User: The target is a DUF493 domain-containing protein from Flavobacteriia, possibly just one domain of it.

Target sequence: MAKKQYNFDKLMELLSKEPWPQVYYFKFIVPADNKLIARVQSLFNSQEANISMRRSSKGKYITISAKEMMLSAESVVERYKKASEIEGIISL

Starting antibody Fv, numbered sequentially along its heavy (H:) and light (L:) chains: VH: EVQLVQSGAEVKKPGASVKVSCEASGYTSIRYVLNWVRQATGQGPEWMGWMGPIGGYTGYAQKFQGRVTLTGDTSISTAYMELSSLRSEDTAVYYCARTDLGTGDNNYWYLDLWGRGTLVTVSS VL: DIVMTQSPSILSASVGDRVTITCRASQTIRDYLAWYQQKPAEAPKLLIYKASTLYSGVPSRFSGSGSGTEFTLTISSLQPDDFGIYYCQQSDTLILNFGQGTKVEIK

Backbone model:
């Protein structure tokens, strides 16, 4: 899968309209590959984030959901930028 | 008022394309996935695909892969579904419907807000 | 694709009746099931998600149960506003599949 680019400037604009800090809910989907799963997990500090994972019923994909107190719109955008470097990721 | 406002009914000939719009009103789309679902008369709903926030990612049902394109214009909070190479069996009401991913239940993809639907009629 | 099969296809009932609709999945979907109500010329409306969680604003006479492959929607005392078509929908995969519908009509 080729790298996808959000319009991060637009994302930043929209997120800046919200109050910060806030609890933010991330959701990512990757192929069920241990290296990719580990890379997604490494986006989060386990002391700061509540991470849960679910395999699809056929086991081809894993959904990674994370709940984390985010301090700013900038920090959320940075997280999406780092996630976009992961091969095969879908960022929701 | 929170709603999804869809474009009006369309009449098309076989082989043409249709582009249906869906405008989010009264809420921001940043934490929502927008789904497209169609329903032919007397039939159950049929999911066509989804578009992620800000249009960065899309997923399509296998049946529609190659014929459907989902896009968005965040400046006017509007998403579009374009279906090409139309056939008579594509005659249906087309709905946009959202899934809220900004909750702790975001693994459960339920459709909590629907547009009123857009009738697309394909006839020769 | 996961095939969602509803039964019965048509259910004739009177106001006040207890109504039960069944949805069966072709493979386990755990509890990743939602129920919708659709009235003529309207979009579907969400009733229940996570198999048994009542969506906000939905009357308490609606309830859902089940897991795995078999699910039920129950209306404890049917009201005039409840006639229409009911659909189940799975979300345990990266795609969504709907049942074919159950029409609840006046006996």
């Amino acid at each position: 899968m080729a790298k996808k680019q959000y319009n991060f400037d637009k994302l930043m604009e929209l997120l800046s309209k919200e109050p910060w800090p806030q609890v933010y809910y991330f959701k990512f989907i990757v192929p069920a590959d241990n290296k990719l799963i580990a890379r997604v997990q490494s986006l989060f500090n386990s002391q700061e984030a509540n991470i849960s994972m679910r395999r699809s019923s056929k086991g081809k994909y894993i959904t990674i959901s994370a709940k984390e107190m985010m301090l700013s719109a900038e920090s959320v955008v940075e997280r999406y930028k780092k996630a976009s470097e992961i091969e095969g990721i879908i960022s929701l | 008022e929170v709603q999804l406002v869809q474009s009006g009914a369309e009449v098309k000939k076989p082989g043409a394309s249709v582009k249906v719009s869906c405008e989010a009103s009264g809420y921001t789309s940043i934490r929502y996935v927008l789904n497209w679902v169609r329903q032919a008369t007397g039939q159950g709903p049929e999911w066509m695909g989804w578009m992620g926030p800000i249009g960065g990612y899309t997923g399509y049902a296998q049946k529609f892969q190659g014929r459907v394109t989902l896009t968005g214009d965040t400046s006017i909070s509007t998403a579009y579904m374009e279906l090409s190479s139309l056939r008579s069996e594509d005659t249906a009401v087309y709905y946009c419907a959202r899934t809220d991913l900004g909750t702790g239940d975001n693994n459960y993809w339920y459709l909590d807000l629907w547009g009123r639907g857009t009738l697309v009629t394909v006839s020769s | 694709d996961i095939v969602m099969t509803q039964s019965p296809s048509i259910l004739s009932a009177s106001v006040g009746d207890r109504v039960t609709i069944t949805c069966r999945a072709s493979q386990t979907i755990r509890d990743y099931l939602a129920w919708y109500q659709q009235k003529p010329a309207e979009a579907p409306k969400l009733l229940i998600y996570k198999a048994s969680t009542l969506y906000s604003g939905v009357p308490s006479r609606f309830s859902g149960s089940g897991s795995g492959t078999e699910f039920t929607l129950t209306i404890s005392s049917l009201q005039p506003d409840d006639f229409g078509i009911y659909y189940c929908q799975q979300s345990d995969t990266l795609i969504l599949n709907f049942g074919q519908g159950t029409k609840v009509e006046i006996k």

Expert: All structures and changes in binding here are predictions, not measurements.

User: Is histidine in place of H:Tyr57 likely to hurt the interaction?

Expert: No, it's predicted to help, and this mutant becomes the current lead. The CDR-H2 tyrosine packs against target Lys4, Tyr6, Ile90 and Ser91. Histidine keeps most of that packing and hydrogen-bonds to Tyr6 and the Ser91 backbone, so a compact polar ring seems to suit this spot.

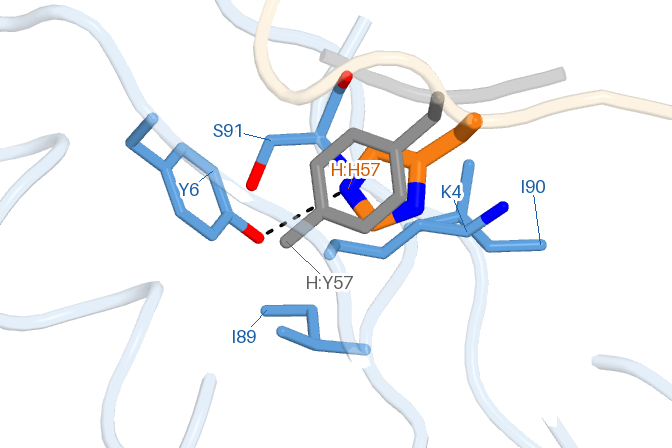
Histidine in place of H:Tyr57, with the old side chain gray, the new one orange, and target residues including Lys4, Tyr6, Ile90 and Ser91 blue. The close-ups each come from a single predicted structure, whose polar contacts are dashed; the text follows the consensus of the predictions, so the two can differ.

User: Does aspartate in place of H:Gly56 help or hurt?

Expert: It hurts, by prediction. Glycine grazes target Lys4, whereas aspartate finds no lasting partner, and neighboring H:His57 stops packing on target Ser91. The loop may need glycine's flexibility.

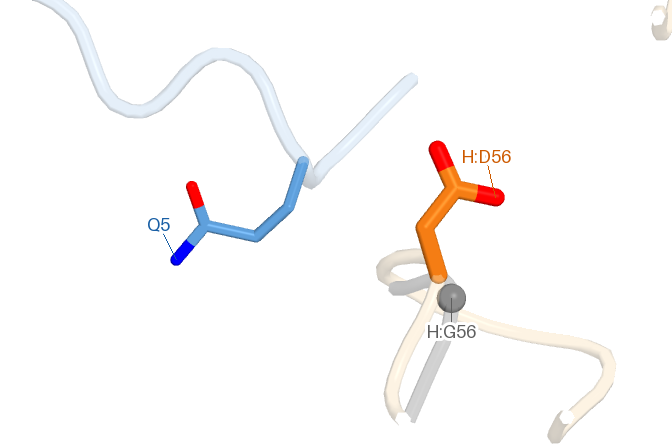
Aspartate in place of H:Gly56, beside target Gln5.

User: Assume leucine replaces H:Ile54. Is binding predicted to drop?

Expert: Yes, it's predicted to drop. Both side chains touch target Tyr6, but leucine trades Tyr80 for Leu11. Packing also disappears between H:His57 and target Ser91, and between L:Tyr32 and target Arg54. Leucine is similarly hydrophobic, so its shape may be the problem.

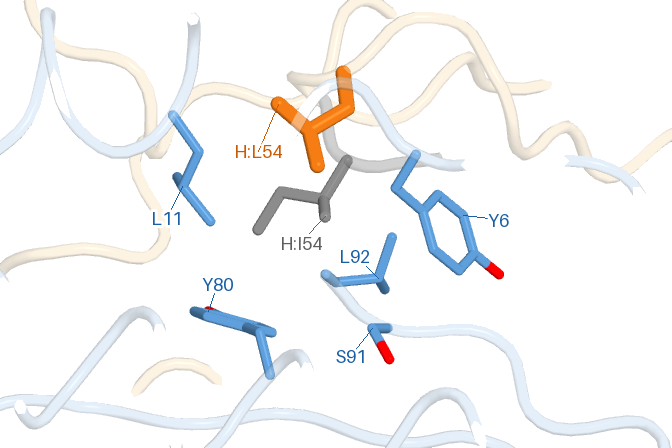
Leucine in place of H:Ile54, near target Tyr6, Leu11 and Tyr80.

User: Are glutamate in place of L:Tyr32 and tryptophan in place of L:Asp92 likely to hurt?

Expert: Yes, the pair likely hurts. In CDR-L1, glutamate replaces tyrosine's packing and hydrogen bond to target Arg54 with a salt bridge. In CDR-L3, tryptophan packs on target Arg54 and Ser57 but gives up aspartate's salt bridge and backbone hydrogen bond to Arg54. Moving the salt bridge may not repay the lost hydrogen bonds.

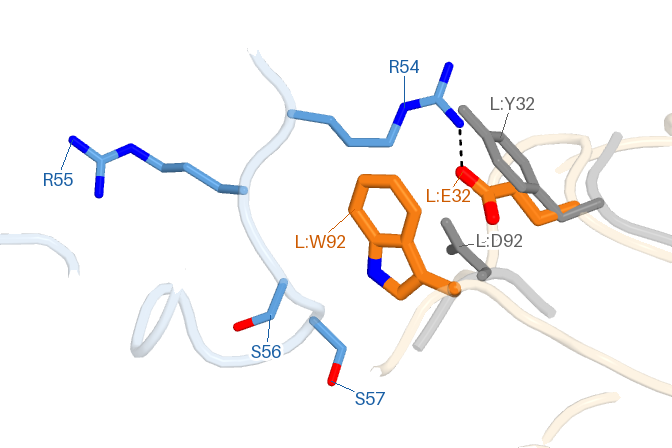
Glutamate in place of L:Tyr32 and tryptophan in place of L:Asp92, near target Arg54 and Ser57.

User: Do phenylalanine in place of H:Gly55 and aspartate in place of H:Asn106 help or hurt?

Expert: They're predicted to help, and both enter the current lead. Where glycine only brushes the target, phenylalanine packs against its Tyr6, Phe8, Tyr80 and Ser91, a largely aromatic patch. In CDR-H3, aspartate keeps asparagine's backbone hydrogen bond to target Lys27, loses the bond to Ser65 and gains a salt bridge with Arg54. Either change could account for the gain.

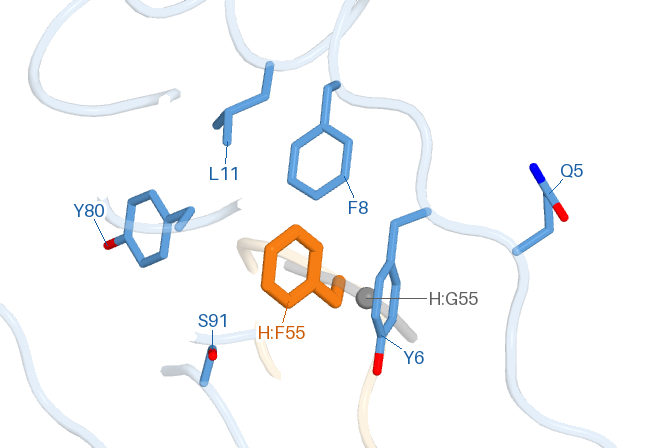
Phenylalanine in place of H:Gly55, among target Tyr6, Phe8, Tyr80 and Ser91.

User: Suppose glutamate replaces H:Gly104. Is binding predicted to fall?

Expert: No, it's predicted to stay level, so the current lead stands. Glycine's backbone hydrogen bond to target Lys27 goes, and glutamate only skims Tyr25. Nearby CDR-H3 packing is lost too, perhaps offset by L:Asp92 forming a salt bridge with target Arg54.

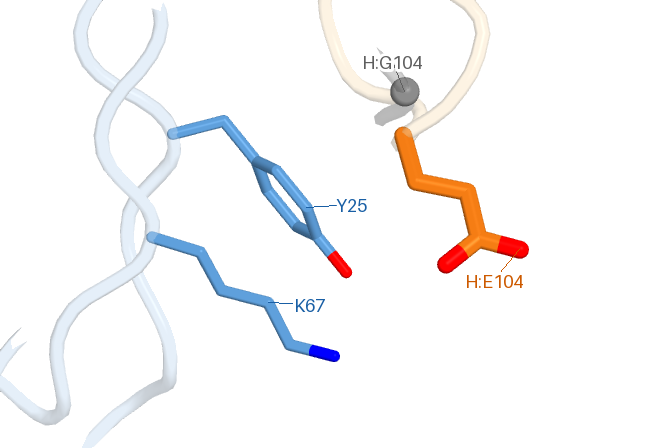
Glutamate in place of H:Gly104, near target Tyr25 and Lys67.

User: Is leucine in place of L:Thr28 likely to hurt?

Expert: No, the predicted interaction stays about the same, and threonine is kept. Neither side chain holds a contact with the target, and the shifts elsewhere apparently cancel.

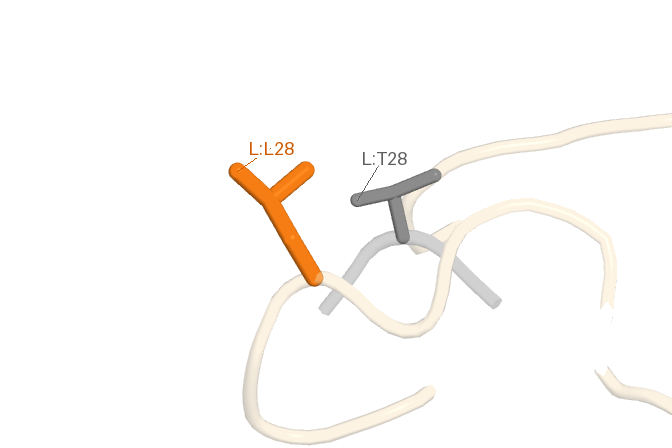
Leucine in place of L:Thr28, with no target residue close enough to draw.

User: Take alanine in place of H:Phe55, tryptophan in place of H:Gly56, and glutamate in place of both H:Asn107 and L:Leu94. Help or hurt?

Expert: They're predicted to hurt. Alanine retains only target Tyr6 from phenylalanine's patch. Tryptophan loses glycine's backbone hydrogen bond to target Lys4, and H:Glu107 loses asparagine's bond to target Lys27. L:Glu94 leaves target Ile29 and hydrogen-bonds to Ser56. Reduced hydrophobic packing is a plausible cause, though no single change can be blamed.

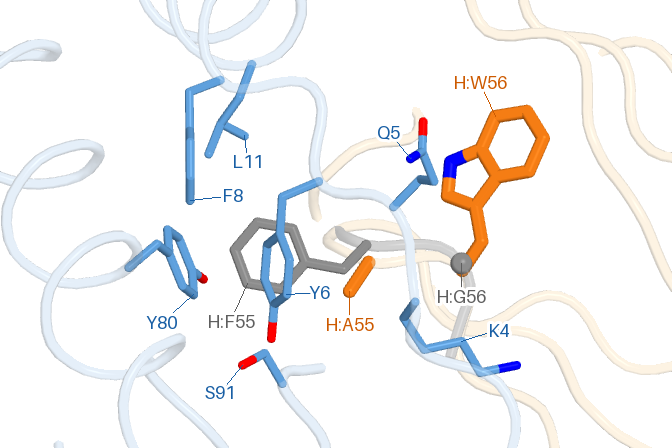
Alanine in place of H:Phe55 and tryptophan in place of H:Gly56, near target Lys4, Tyr6, Phe8 and Tyr80.

User: Assume alanine replaces H:Gly52 and phenylalanine replaces H:Tyr108. Is binding predicted to drop?

Expert: No, it's predicted to rise, and this becomes the current lead. Alanine's methyl packs on target Leu92, which glycine scarcely reaches. Tyrosine has no stable contact, but phenylalanine settles against target Lys27 and Thr63, perhaps fitting more easily without the hydroxyl. Both add nonpolar packing, and their shares can't be separated.

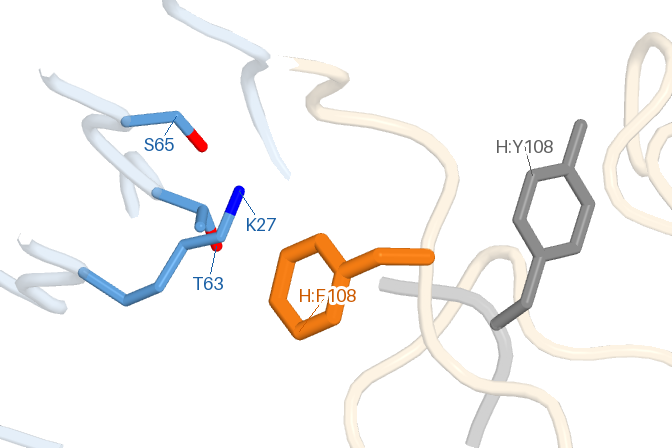
Phenylalanine in place of H:Tyr108, beside target Lys27, Thr63 and Ser65.

User: What about isoleucine in place of H:Val33, proline in place of H:Gly104, and aspartate in place of both H:Gly102 and L:Tyr32? Are they likely to hurt?

Expert: No, they're expected to help, and all four join the current lead. Isoleucine packs on target Leu92 as valine does, and H:Asp102, like glycine, hardly touches target Tyr25. Proline exchanges a backbone hydrogen bond to target Ser52 for packing on Tyr25, and may stiffen CDR-H3. L:Asp32 replaces packing on target Arg54 with a salt bridge. Elsewhere, H:Arg31 engages target Glu18 and Gln22. The credit belongs to the set.

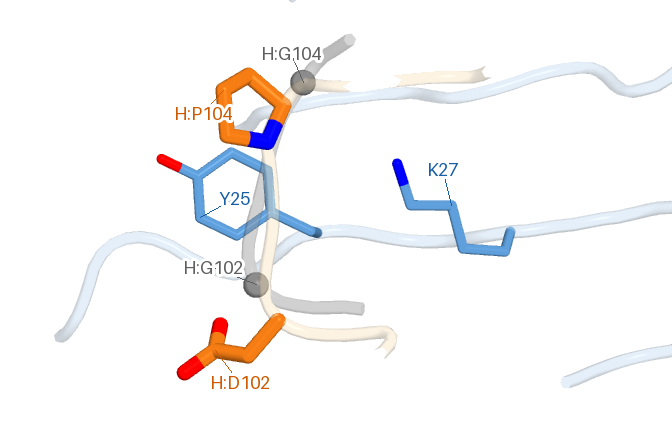
Proline in place of H:Gly104 and aspartate in place of H:Gly102, near target Tyr25 and Lys27.

User: Do valine in place of H:Trp50 and phenylalanine in place of H:Asp106 help or hurt?

Expert: They hurt, in the prediction. Valine loses tryptophan's hold on target Leu92, and H:Ile33 loses that contact too. Phenylalanine spreads over the target strands around Arg54 and Thr63, but drops aspartate's hydrogen bond to Ser52 and its negative charge beside Arg54. The broader packing apparently can't cover these losses.

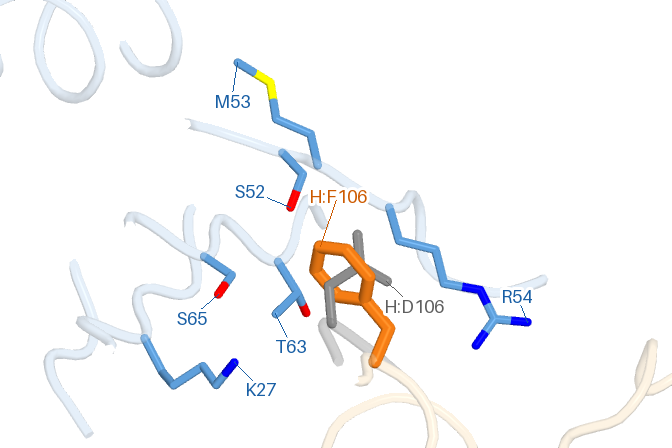
Phenylalanine in place of H:Asp106, near target Ser52, Met53, Arg54, Thr63 and Ser65.

User: Suppose valine replaces H:Ile54 and methionine replaces H:Asp102. Is binding predicted to fall?

Expert: No, it's predicted to hold level, and neither is kept. The shorter valine retains target Tyr80 and Leu92 but loses Leu11, while methionine packs on target Tyr25, which aspartate only grazes. H:Arg31 swaps target Glu18 and Gln22 for hydrogen bonds to Tyr24 and Tyr25. These trades seem to balance.

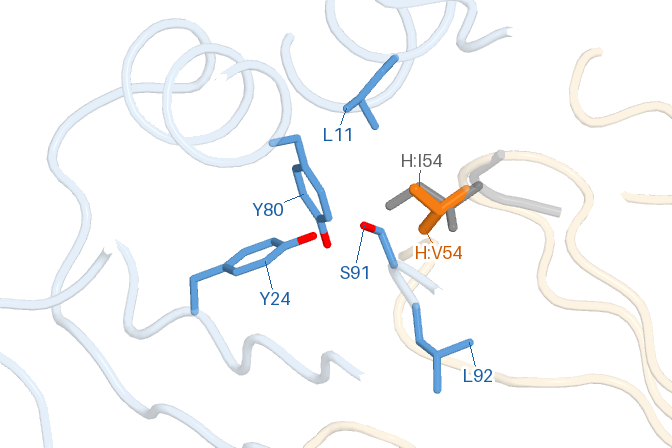
Valine in place of H:Ile54, near target Leu11, Tyr80 and Leu92.

User: Is methionine in place of H:Ile54 likely to hurt?

Expert: No, the interaction probably stays the same, so isoleucine remains. Methionine packs on the same target residues, Leu11, Tyr80 and Leu92, its flexible chain presumably adapting to the space.

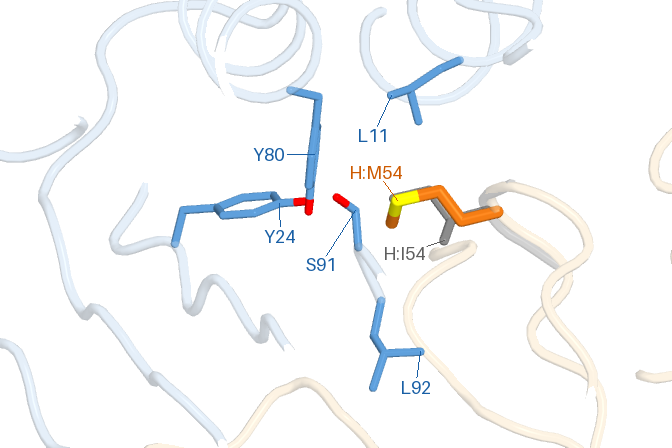
Methionine in place of H:Ile54, near target Leu11, Tyr80 and Leu92.

User: Take leucine in place of H:Ile54, glycine in place of both H:Phe55 and H:Asp106, and glutamate in place of L:Arg30. Help or hurt?

Expert: They're predicted to hurt. Leucine loses target Leu92, H:Gly55 abandons the packing on the aromatic patch, and H:Gly106 loses the hydrogen bond to target Ser52 and the packing on Arg54. Glutamate turns a like-charge encounter with target Arg54 into a salt bridge, which seems too little to compensate.

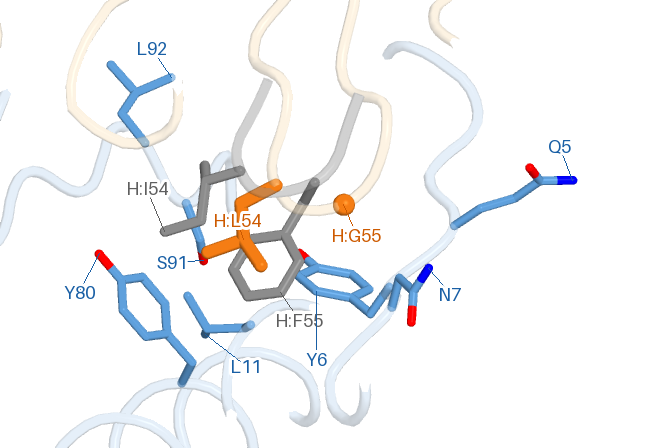
Glycine in place of H:Phe55 and leucine in place of H:Ile54, near target Tyr6, Leu11, Tyr80 and Leu92.

User: Assume valine replaces H:Arg31, glutamine replaces H:Asp102, tyrosine replaces H:Asp106 and glutamate replaces L:Arg30. Is binding predicted to drop?

Expert: Yes, a drop is predicted. In CDR-H1, valine forfeits arginine's salt bridge with target Glu18, hydrogen bond to Gln22 and packing on Tyr24. Tyrosine packs more widely than aspartate but loses the bond to target Ser52. Glutamine adds contacts with target Tyr24 and Tyr25, and glutamate again pairs with target Arg54, yet the polar losses may outweigh both.

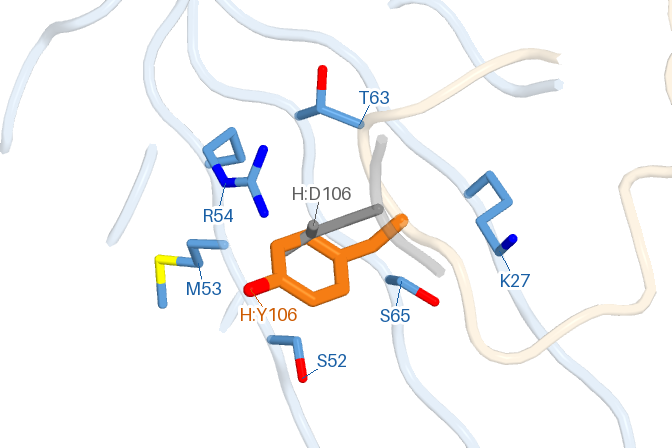
Tyrosine in place of H:Asp106, near target Ser52, Met53, Arg54 and Ser65.

User: Are histidine in place of H:Thr28 and tryptophan in place of L:Gln27 likely to hurt?

Expert: No, predicted binding is about the same, and the current lead stands. Histidine loses threonine's faint touch on target Glu18. Tryptophan packs on target Ser57 and Lys58 and hydrogen-bonds to the Ser57 backbone, where glutamine only brushes Lys58. Lost packing between H:Leu101 and target Lys27 may cancel that gain.

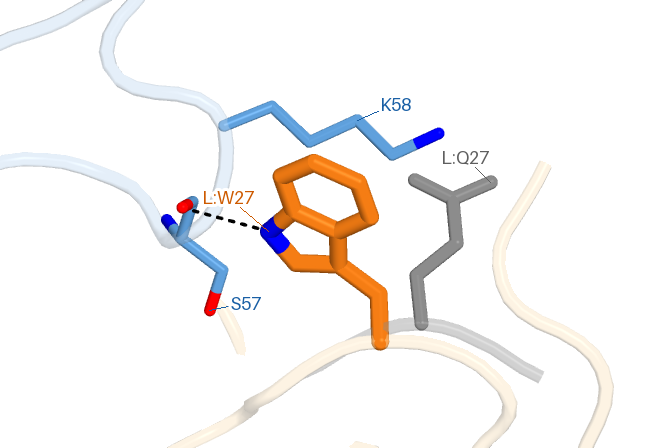
Tryptophan in place of L:Gln27, beside target Ser57 and Lys58.

User: Which design is best overall?

Expert: The current lead, carrying H:Ile33, H:Ala52, H:Phe55, H:His57, H:Asp102, H:Pro104, H:Asp106, H:Phe108 and L:Asp32. It's predicted to bind far better than the start, with a confidently modelled interface.

Final sequence: VH: EVQLVQSGAEVKKPGASVKVSCEASGYTSIRYILNWVRQATGQGPEWMGWMAPIFGHTGYAQKFQGRVTLTGDTSISTAYMELSSLRSEDTAVYYCARTDLDTPDDNFWYLDLWGRGTLVTVSS VL: DIVMTQSPSILSASVGDRVTITCRASQTIRDDLAWYQQKPAEAPKLLIYKASTLYSGVPSRFSGSGSGTEFTLTISSLQPDDFGIYYCQQSDTLILNFGQGTKVEIK

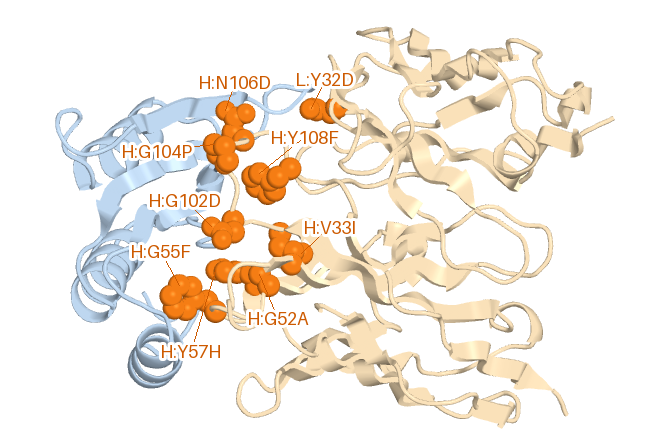
The final complex, with the target pale blue, the binder pale orange, and side chains that differ from the start as orange spheres.

User: What does this target want from a binder?

Expert: The predictions favor hydrophobic cover on two neighboring patches. An aromatic ring at H:55 and isoleucine or methionine at H:54 cover the target surface around Tyr6, Phe8, Leu11 and Tyr80, with H:His57 hydrogen-bonding alongside. Target Leu92 is surrounded by H:Ile33, H:Trp50, H:Leu101 and H:Phe108, while H:Pro104 rests on target Tyr25 and L:Leu94 on target Ile29.

They also favor matched charges, with aspartates at H:106, L:31 and L:32 around target Arg54 and arginine at H:31 facing target Glu18. Target Lys27 takes hydrogen bonds from the CDR-H3 backbone.

They argue against leucine at H:54 and aspartate at H:56. Shrinking H:Arg31, H:Trp50 or H:Phe55, or putting an aromatic at H:106, also looks unfavorable, though that evidence comes only from combined changes.